Scientist: The target is the Clp protease N-terminal domain-containing protein from Mycobacterium alsense: MVAAPPSPFHRTDTLQLVQALDTLGRSGRAVVMQAHQEAYRYASRYVGTAHLLLALVSDGSSPITTALWSRGAELDVIRRRFERHIRARADQPARVVHLAYSPNAKAVLINAAGRAHATATATAPEHLWWAMSGARRSVAGQLLAGLGQLGYLQRACAGA

The starting design is a 63-residue minibinder: MSKKEKEQFIKDYEEIEKLFEKGKKEEGLKLAYKYMKEANSPKAKDLLQILIVEYKAKDIPED

Computed backbone of the complex, before any changes:
């Protein structure tokens, strides 16, 4: 058995993912469940960083989210850019099955759990935003950068 | 999960992983399903389901 050392943006093994999911608090679980619903809506075979991003921006439980809304990075705006990126629209009903995560989505979840652990808390949307801010080469990072918001997010999470 | 449940999950995971490392994918999946059905807590079952899904996944983009 070999576990790769954690890094904010490297691939992670399945055990680290499952352990990270176990640390989600109520709000964090709600985001992850919504990310699965986003993946279902687009008939995706996996939960990716864009689905996590859509989930994070759909609920105002974190001050980071509401700050992004005030800057124009609202759900509809991000969804339109995502749909343009994948050349598809949402047209699937909700489902109740687990999907695999993309490597970059696993990294976000694992890094968020590490951040939460360092502050002795359950993983919450603020930790997911922190991890997302470091996922520069992910689809979510690209969507945020295209909206001019990635730099702001990085600064907001650095001050947090 | 409780500390005891986490320890049991890790033991189950390691046993399943050894089968996958040996290239015994079908045997690893059968064992994972067995442990998922036997698990006492809904959370342990859910995490084992996630493990199964991750092991079955192929050609997932970096995203």
């Amino acid at each position: 058995m070999v576990a790769a050392p954690p890094s904010p943006f490297h691939r992670t093994d399945t055990l680290q993912l499952v352990q990270a999911l176990d640390t989600l608090g109520r709000s964090g679980r709600a985001v992850v469940m919504q990310a699965h619903q986003e993946a279902y809506r687009y008939a995706s075979r996996y939960v990716g960083t864009a689905h996590l991003l859509l989930a994070l921006v759909s609920d105002g439980s974190s001050p980071i989210t509401t700050a992004l809304w005030s800057r124009g990075a609202e759900l509809d705006v991000i969804r339109r850019r995502f749909e343009r990126h994948i050349r598809a629209r949402a047209d699937q009903p909700a489902r109740v099955v687990h999907l695999a995560y993309s490597p970059n989505a696993k990294a976000v979840l694992i890094n968020a759990a590490g951040r939460a652990h360092a502050t002795a808390t359950a993983t919450a949307p603020e930790h997911l935003w922190w991890a997302m801010s470091g996922a520069r080469r992910s689809v979510a990072g690209q969507l945020l950068a295209g909206l001019g918001q990635l730099g702001y997010l990085q600064r907001a999470c650095a001050g947090a | 999960m409780s500390k005891k449940e986490k320890e049991q999950f890790i033991k189950d995971y390691e046993e399943i992983e050894k089968l996958f490392e040996k290239g015994k994918k079908e045997e690893g999946l059968k064992l994972a399903y067995k442990y998922m059905k036997e698990a006492n807590s809904p959370k342990a079952k859910d995490l084992l389901q996630i493990l199964i899904v991750e092991y079955k996944a192929k050609d997932i983009p970096e995203d």

What is the site like?

Colleague: The target offers a helical face with greasy L15, L17, V18 and L21 beside acidic D22, plus loops around Y46 and H98 to S102. The binder meets it with helices 1 and 3 and its C-terminal tail. All structures and binding effects here are model predictions, not experimental findings.

Scientist: Would the M1R/L47I variant outcompete the starting design?

Colleague: No, it is predicted to lose badly. Binder L47 rests on target V18 and D22, whereas isoleucine reaches only V18. R1 loses methionine's contact with D22, and the binder's K6 salt bridge to D22 also goes.

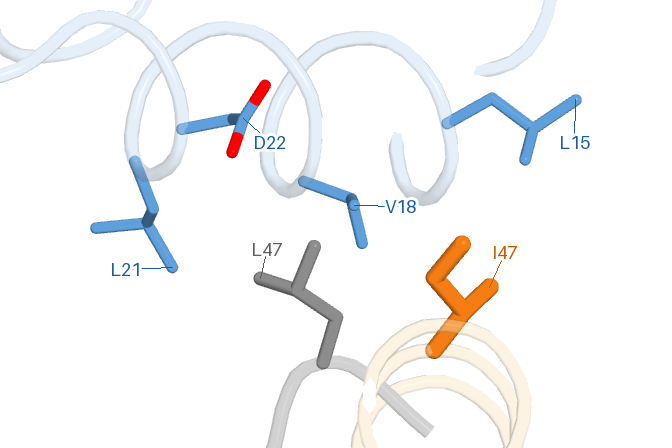
L47I near target V18 and D22, with the old side chain gray, the new one orange and target residues blue. These views use one predicted model apiece and draw its polar contacts as dashes; the description keeps to bonds found in a majority of the models.

Scientist: How does L47V/V53I/K58L change predicted affinity?

Colleague: It falls sharply. V47 likewise loses target D22, I53 loses target L99, and L58 trades a backbone hydrogen bond to target R45 for packing on target P8 and F9. The new packing apparently cannot compensate.

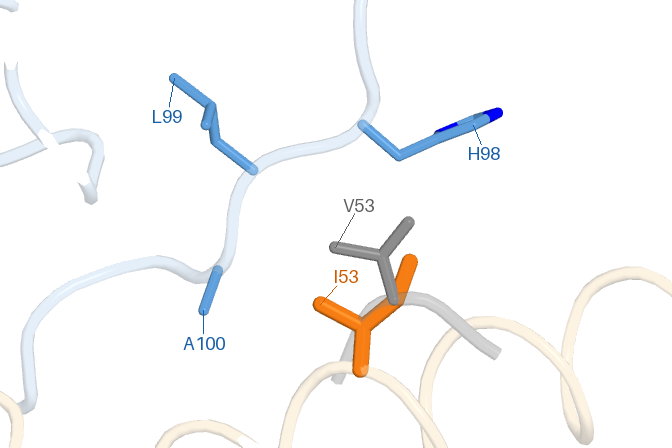
V53I beside target H98, L99 and A100.

Scientist: Which binds more tightly, K6I/P61S or the starting design?

Colleague: The starting design, by a wide predicted margin. The mutations remove the lysine paired with target D22 and the tail proline lying against target Y46. The variant has no reliable placement, so its contacts cannot be read.

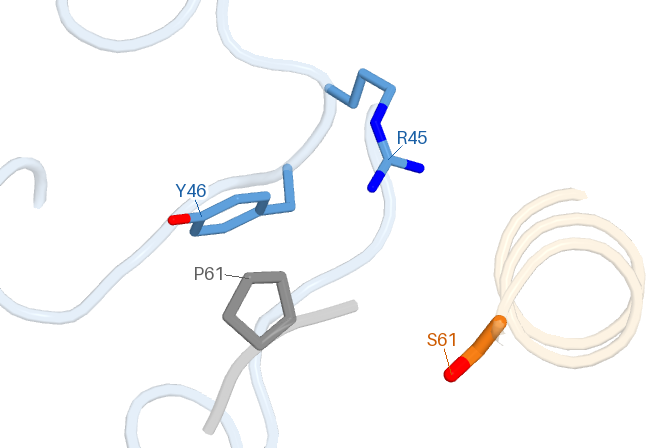
P61S overlaid on the earlier pose, near target R45 and Y46.

Scientist: How do you rate K43M/L47Q?

Colleague: Very harmful, the predictions say, with no dependable binding arrangement. Methionine cannot make binder K43's salt bridge to target D22, and glutamine puts a polar group where leucine covers target V18. Either could matter.

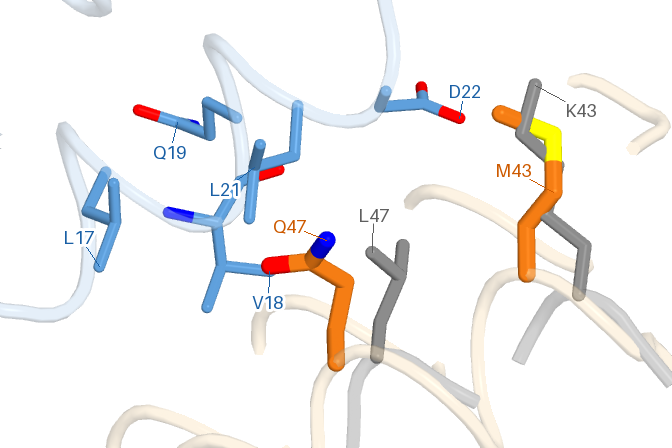
K43M/L47Q overlaid on the earlier pose, near target V18, L21 and D22.

Scientist: Should I expect K6D/K43R to boost binding?

Colleague: No, expect about the same. D6 replaces a salt bridge with a like charge near target D22, but R43 keeps its own bridge to that residue. This suggests the bridge from binder position 6 is dispensable here.

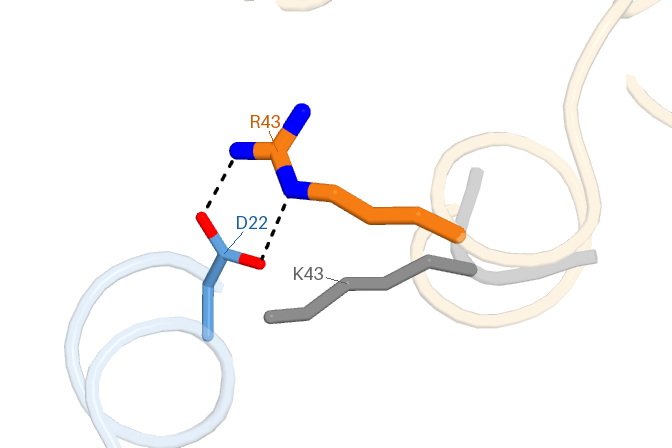
K43R beside target D22.

Scientist: Where does I10L/A57L rank against the starting design?

Colleague: Below it in predicted binding. L10, like the isoleucine, only grazes the target. L57 gains packing on target A100, but hydrogen bonds from binder D46 to target H98 and binder K58 to target R45 disappear. The added bulk may disturb the fit.

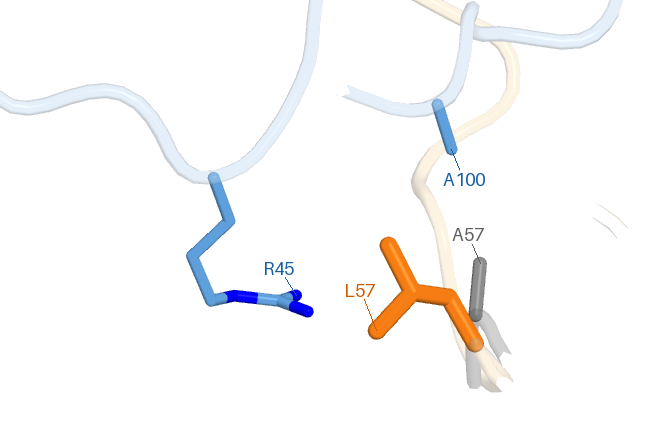
A57L near target R45 and A100.

Scientist: Would I10L/Y55F outcompete the starting design?

Colleague: Yes, plausibly it would, and it becomes the current lead. L10 now settles against target L15, a good hydrophobic match, while neither ring at binder position 55 makes steady contact. Since I10L also appears in the previous variant, its value may depend on the accompanying mutation.

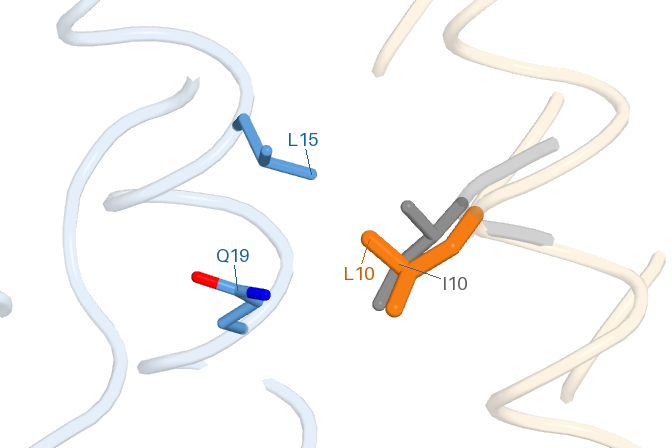
I10L beside target L15 and Q19.

Scientist: What does M1V/F9N/D63R do to predicted affinity?

Colleague: It falls. V1 loses target D22, and polar N9 gives up the ring's packing on target V18. R63 gains a hydrogen bond to target H85 but loses the aspartate's bonds to target S102 and N104.

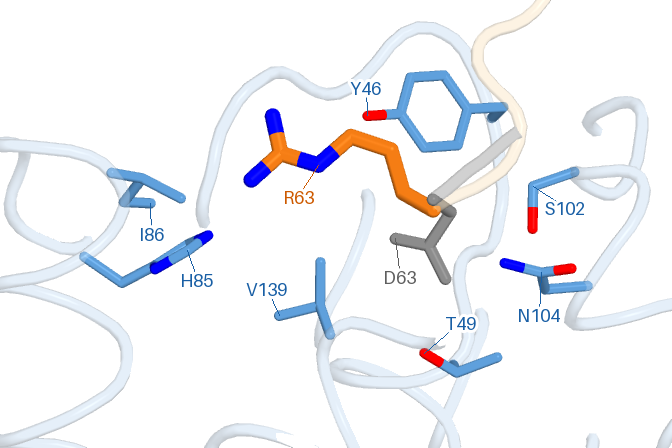
D63R among target Y46, T49, H85, S102 and V139.

Scientist: Which binds more tightly, F9D/E62S or the current lead?

Colleague: The current lead is predicted to. S62 preserves the backbone bonds to target N104, but D9 abandons target V18. Both polar replacements of binder F9 lose that contact, suggesting a hydrophobic side chain belongs there.

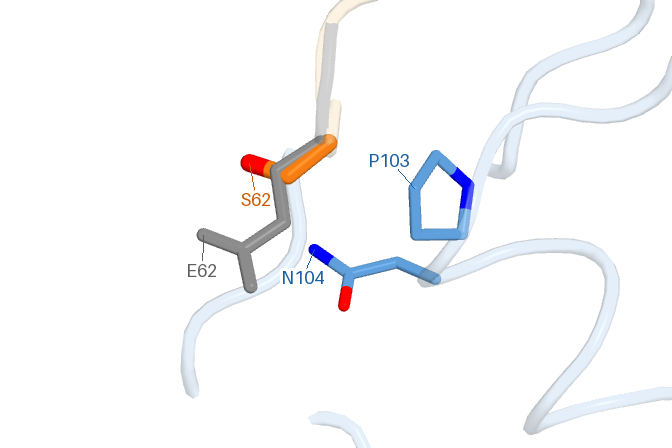
E62S beside target P103 and N104.

Scientist: How do you rate Y13W/E54F/D63Q?

Colleague: Most likely very harmful; the model finds no convincing pose. In the current lead, binder Y13 hydrogen-bonds to target R11's backbone, and binder D63 bonds to target T49. Binder E54 pairs with target K106 and bonds to target Y101's backbone, neither of which phenylalanine can do.

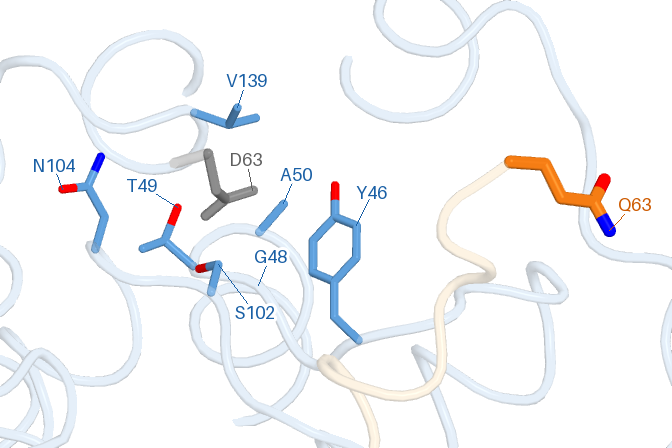
D63Q overlaid on the earlier pose, near target Y46, T49, S102 and V139.

Scientist: Should I expect a boost from Q49M/P61S?

Colleague: No, expect a steep decline. M49 still lies against target H98, but S61 leaves target Y46. The binder shifts, and its K58 and D59 lose their backbone bonds to target R45. Proline's rigid ring may hold the tail in place.

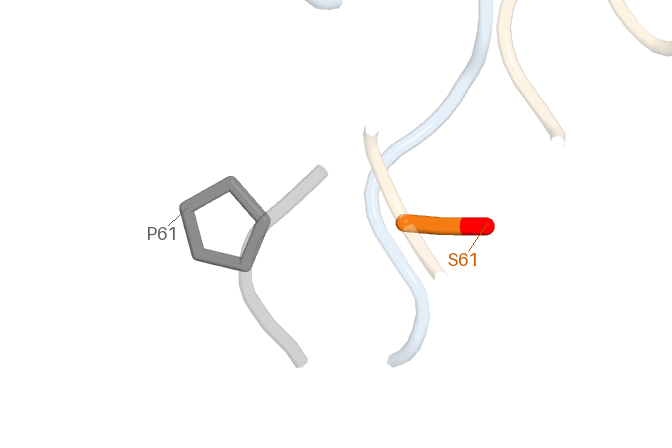
P61S with the old binder overlaid on the new pose, and no target residue close enough to draw.

Scientist: How should L10D/P61H rank against the current lead?

Colleague: Far below it in the predictions. Charged D10 scarcely meets target L15, and H61 only brushes target Y46. The tail loses backbone bonds to target R45 and N104, again consistent with proline organizing it.

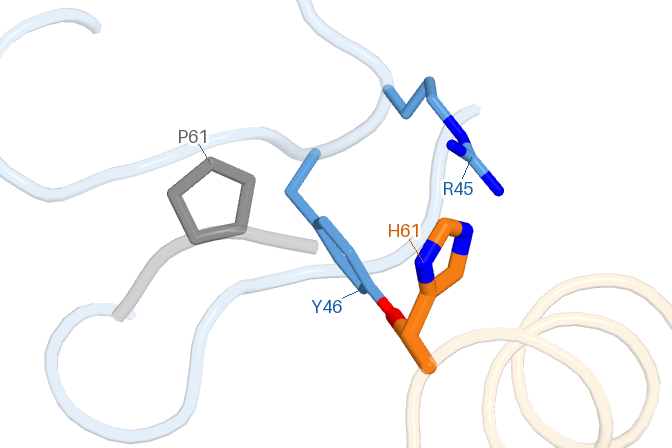
P61H near target R45 and Y46, with the old binder overlaid on the new pose.

Scientist: Would L47V/I50T outcompete the current lead?

Colleague: No, it is expected to lose heavily. The binder shifts, with T50 leaving target L21 and H98 to hydrogen-bond with target Y101's backbone. V47 loses target D22, and binder M1 and K43 stop packing there too. Leucine's shape may help seat helix 3.

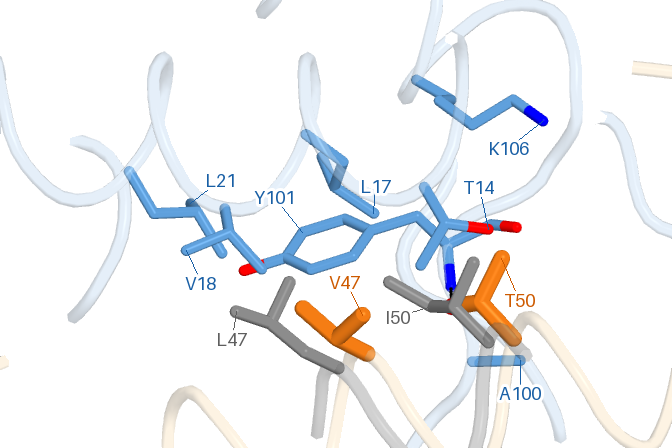
L47V/I50T near target L17, V18, L21 and Y101, with the old binder overlaid on the new pose.

Scientist: How does predicted affinity respond to E17H/I50V?

Colleague: It rises, making this the current lead. Binder H17 leans on target R11, where glutamate has no steady contact. V50 exchanges target H98 for V18 while keeping L21, so it stays on the greasy face. Either mutation could supply the gain.

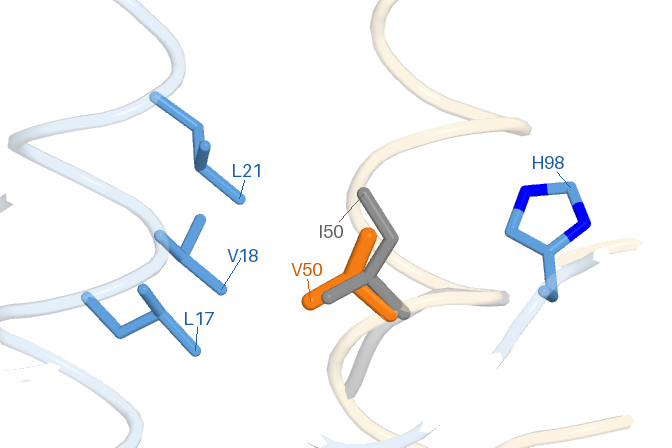
I50V among target L17, V18, L21 and H98.

Scientist: Which binds more tightly, F20Q/E54R or the current lead?

Colleague: The current lead, by far, as modelled; the variant cannot be placed reliably. Binder F20 has no steady target contact to lose, though it might support the fold. R54 would bring a positive charge toward target K106, replacing attraction with repulsion.

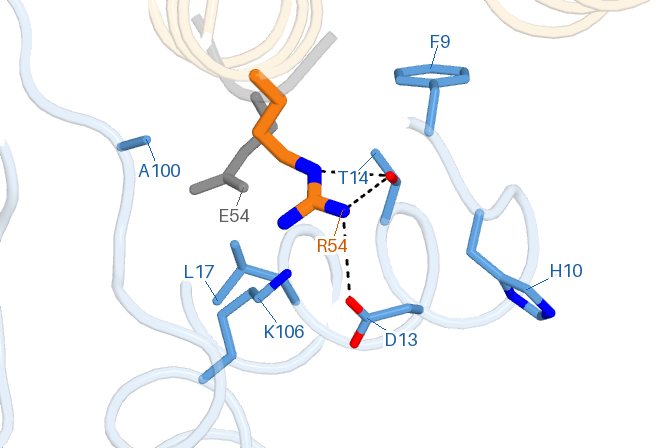
E54R near target T14, L17, A100 and K106.

Scientist: How do you rate L51V/D59P/E62N?

Colleague: Beneficial, most likely, and it becomes the current lead. N62 keeps the backbone bonds to target N104, adds one to target S102 and packs on target P103. V51 eases off target T14, which binder F55 now touches. P59 has no steady contact but may stiffen the tail. Binder D63 loses some bonds to target T49 and gains one to target Y46, so the credit is hard to assign.

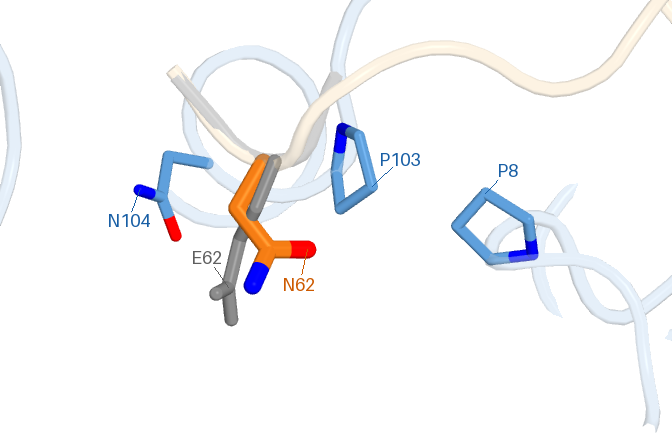
E62N with target P8, P103 and N104.

Scientist: Should I expect E54F/I60Y/D63F to boost binding?

Colleague: No, expect a large drop, with no trustworthy pose. Aromatic rings replace the glutamate paired with target K106, the isoleucine nestled against target Y46, A100 and S102, and the aspartate bonded to target Y46. Crowding and lost polar bonds are both plausible causes.

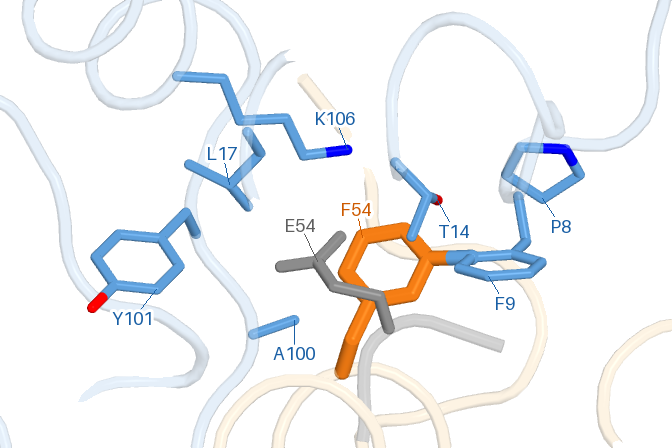
E54F near target T14, L17, Y101 and K106.

Scientist: Where does M1K/K6H rank against the current lead?

Colleague: Below it in predicted binding. Despite its positive charge, K1 makes no steady contact with target D22, which methionine does touch. H6 loses only a glancing contact there. Distant binder N62 also loses its backbone bonds, which these local changes do not readily explain.

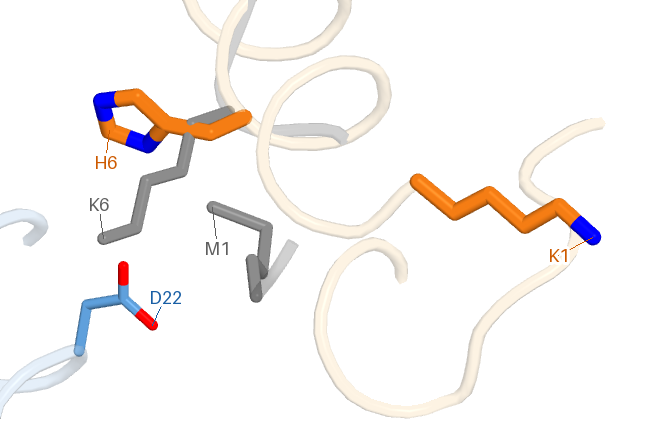
M1K/K6H near target D22, with the old binder overlaid on the new pose.

Scientist: Would K6R/E54L/I60S outcompete the current lead?

Colleague: No, it is predicted to lose by a long way, without a credible pose. Binder position 6 hardly engages the target, but S60 removes hydrophobic bulk beside target Y46. L54 could offer packing, yet cannot form glutamate's bonds to target K106 and Y101.

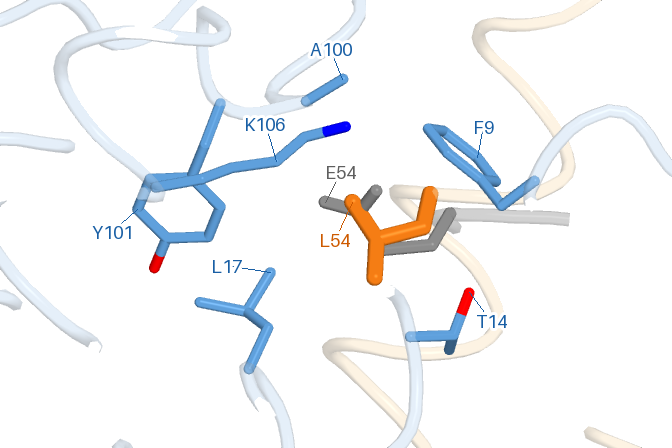
E54L near target T14, L17, Y101 and K106.

Scientist: Which design is best overall?

Colleague: The one carrying I10L/E17H/I50V/L51V/Y55F/D59P/E62N, predicted to bind far better than the start, with a confidently modelled interface: MSKKEKEQFLKDYEEIHKLFEKGKKEEGLKLAYKYMKEANSPKAKDLLQVVIVEFKAKPIPND

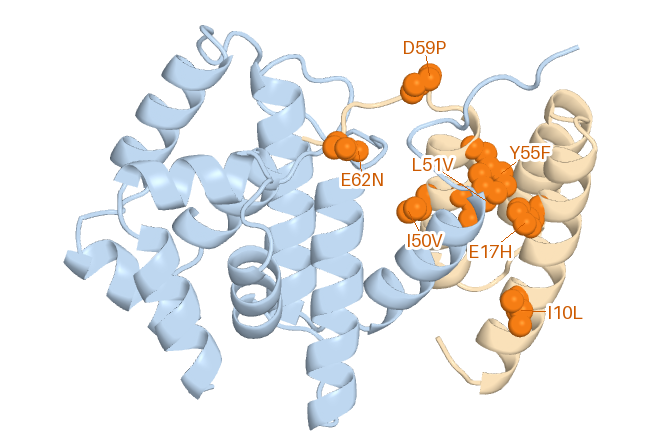
The final complex, with the target pale blue, the binder pale orange and side chains that differ from the start as orange spheres.

Scientist: What does this target want from a binder?

Colleague: Every variant combines mutations, so individual preferences are inferences. The predictions most consistently favor three binder residues: E54, pairing with target K106 and bonding to Y101's backbone; L47, covering target V18 and D22; and P61, against target Y46. Every variant replacing one of them fares far worse.

Around these, the predictions favor hydrophobic binder side chains, F9, L10 and V50, over target L15, V18 and L21. Near target D22, they favor methionine at binder position 1 and lysine or arginine at 43. Binder H17 suits target R11, and a tail with I60, N62 and D63 fits the loops, largely through packing and backbone hydrogen bonds.

They argue against polar groups on the greasy face, isoleucine or valine at binder position 47, and hydrophobic or positive side chains at 54.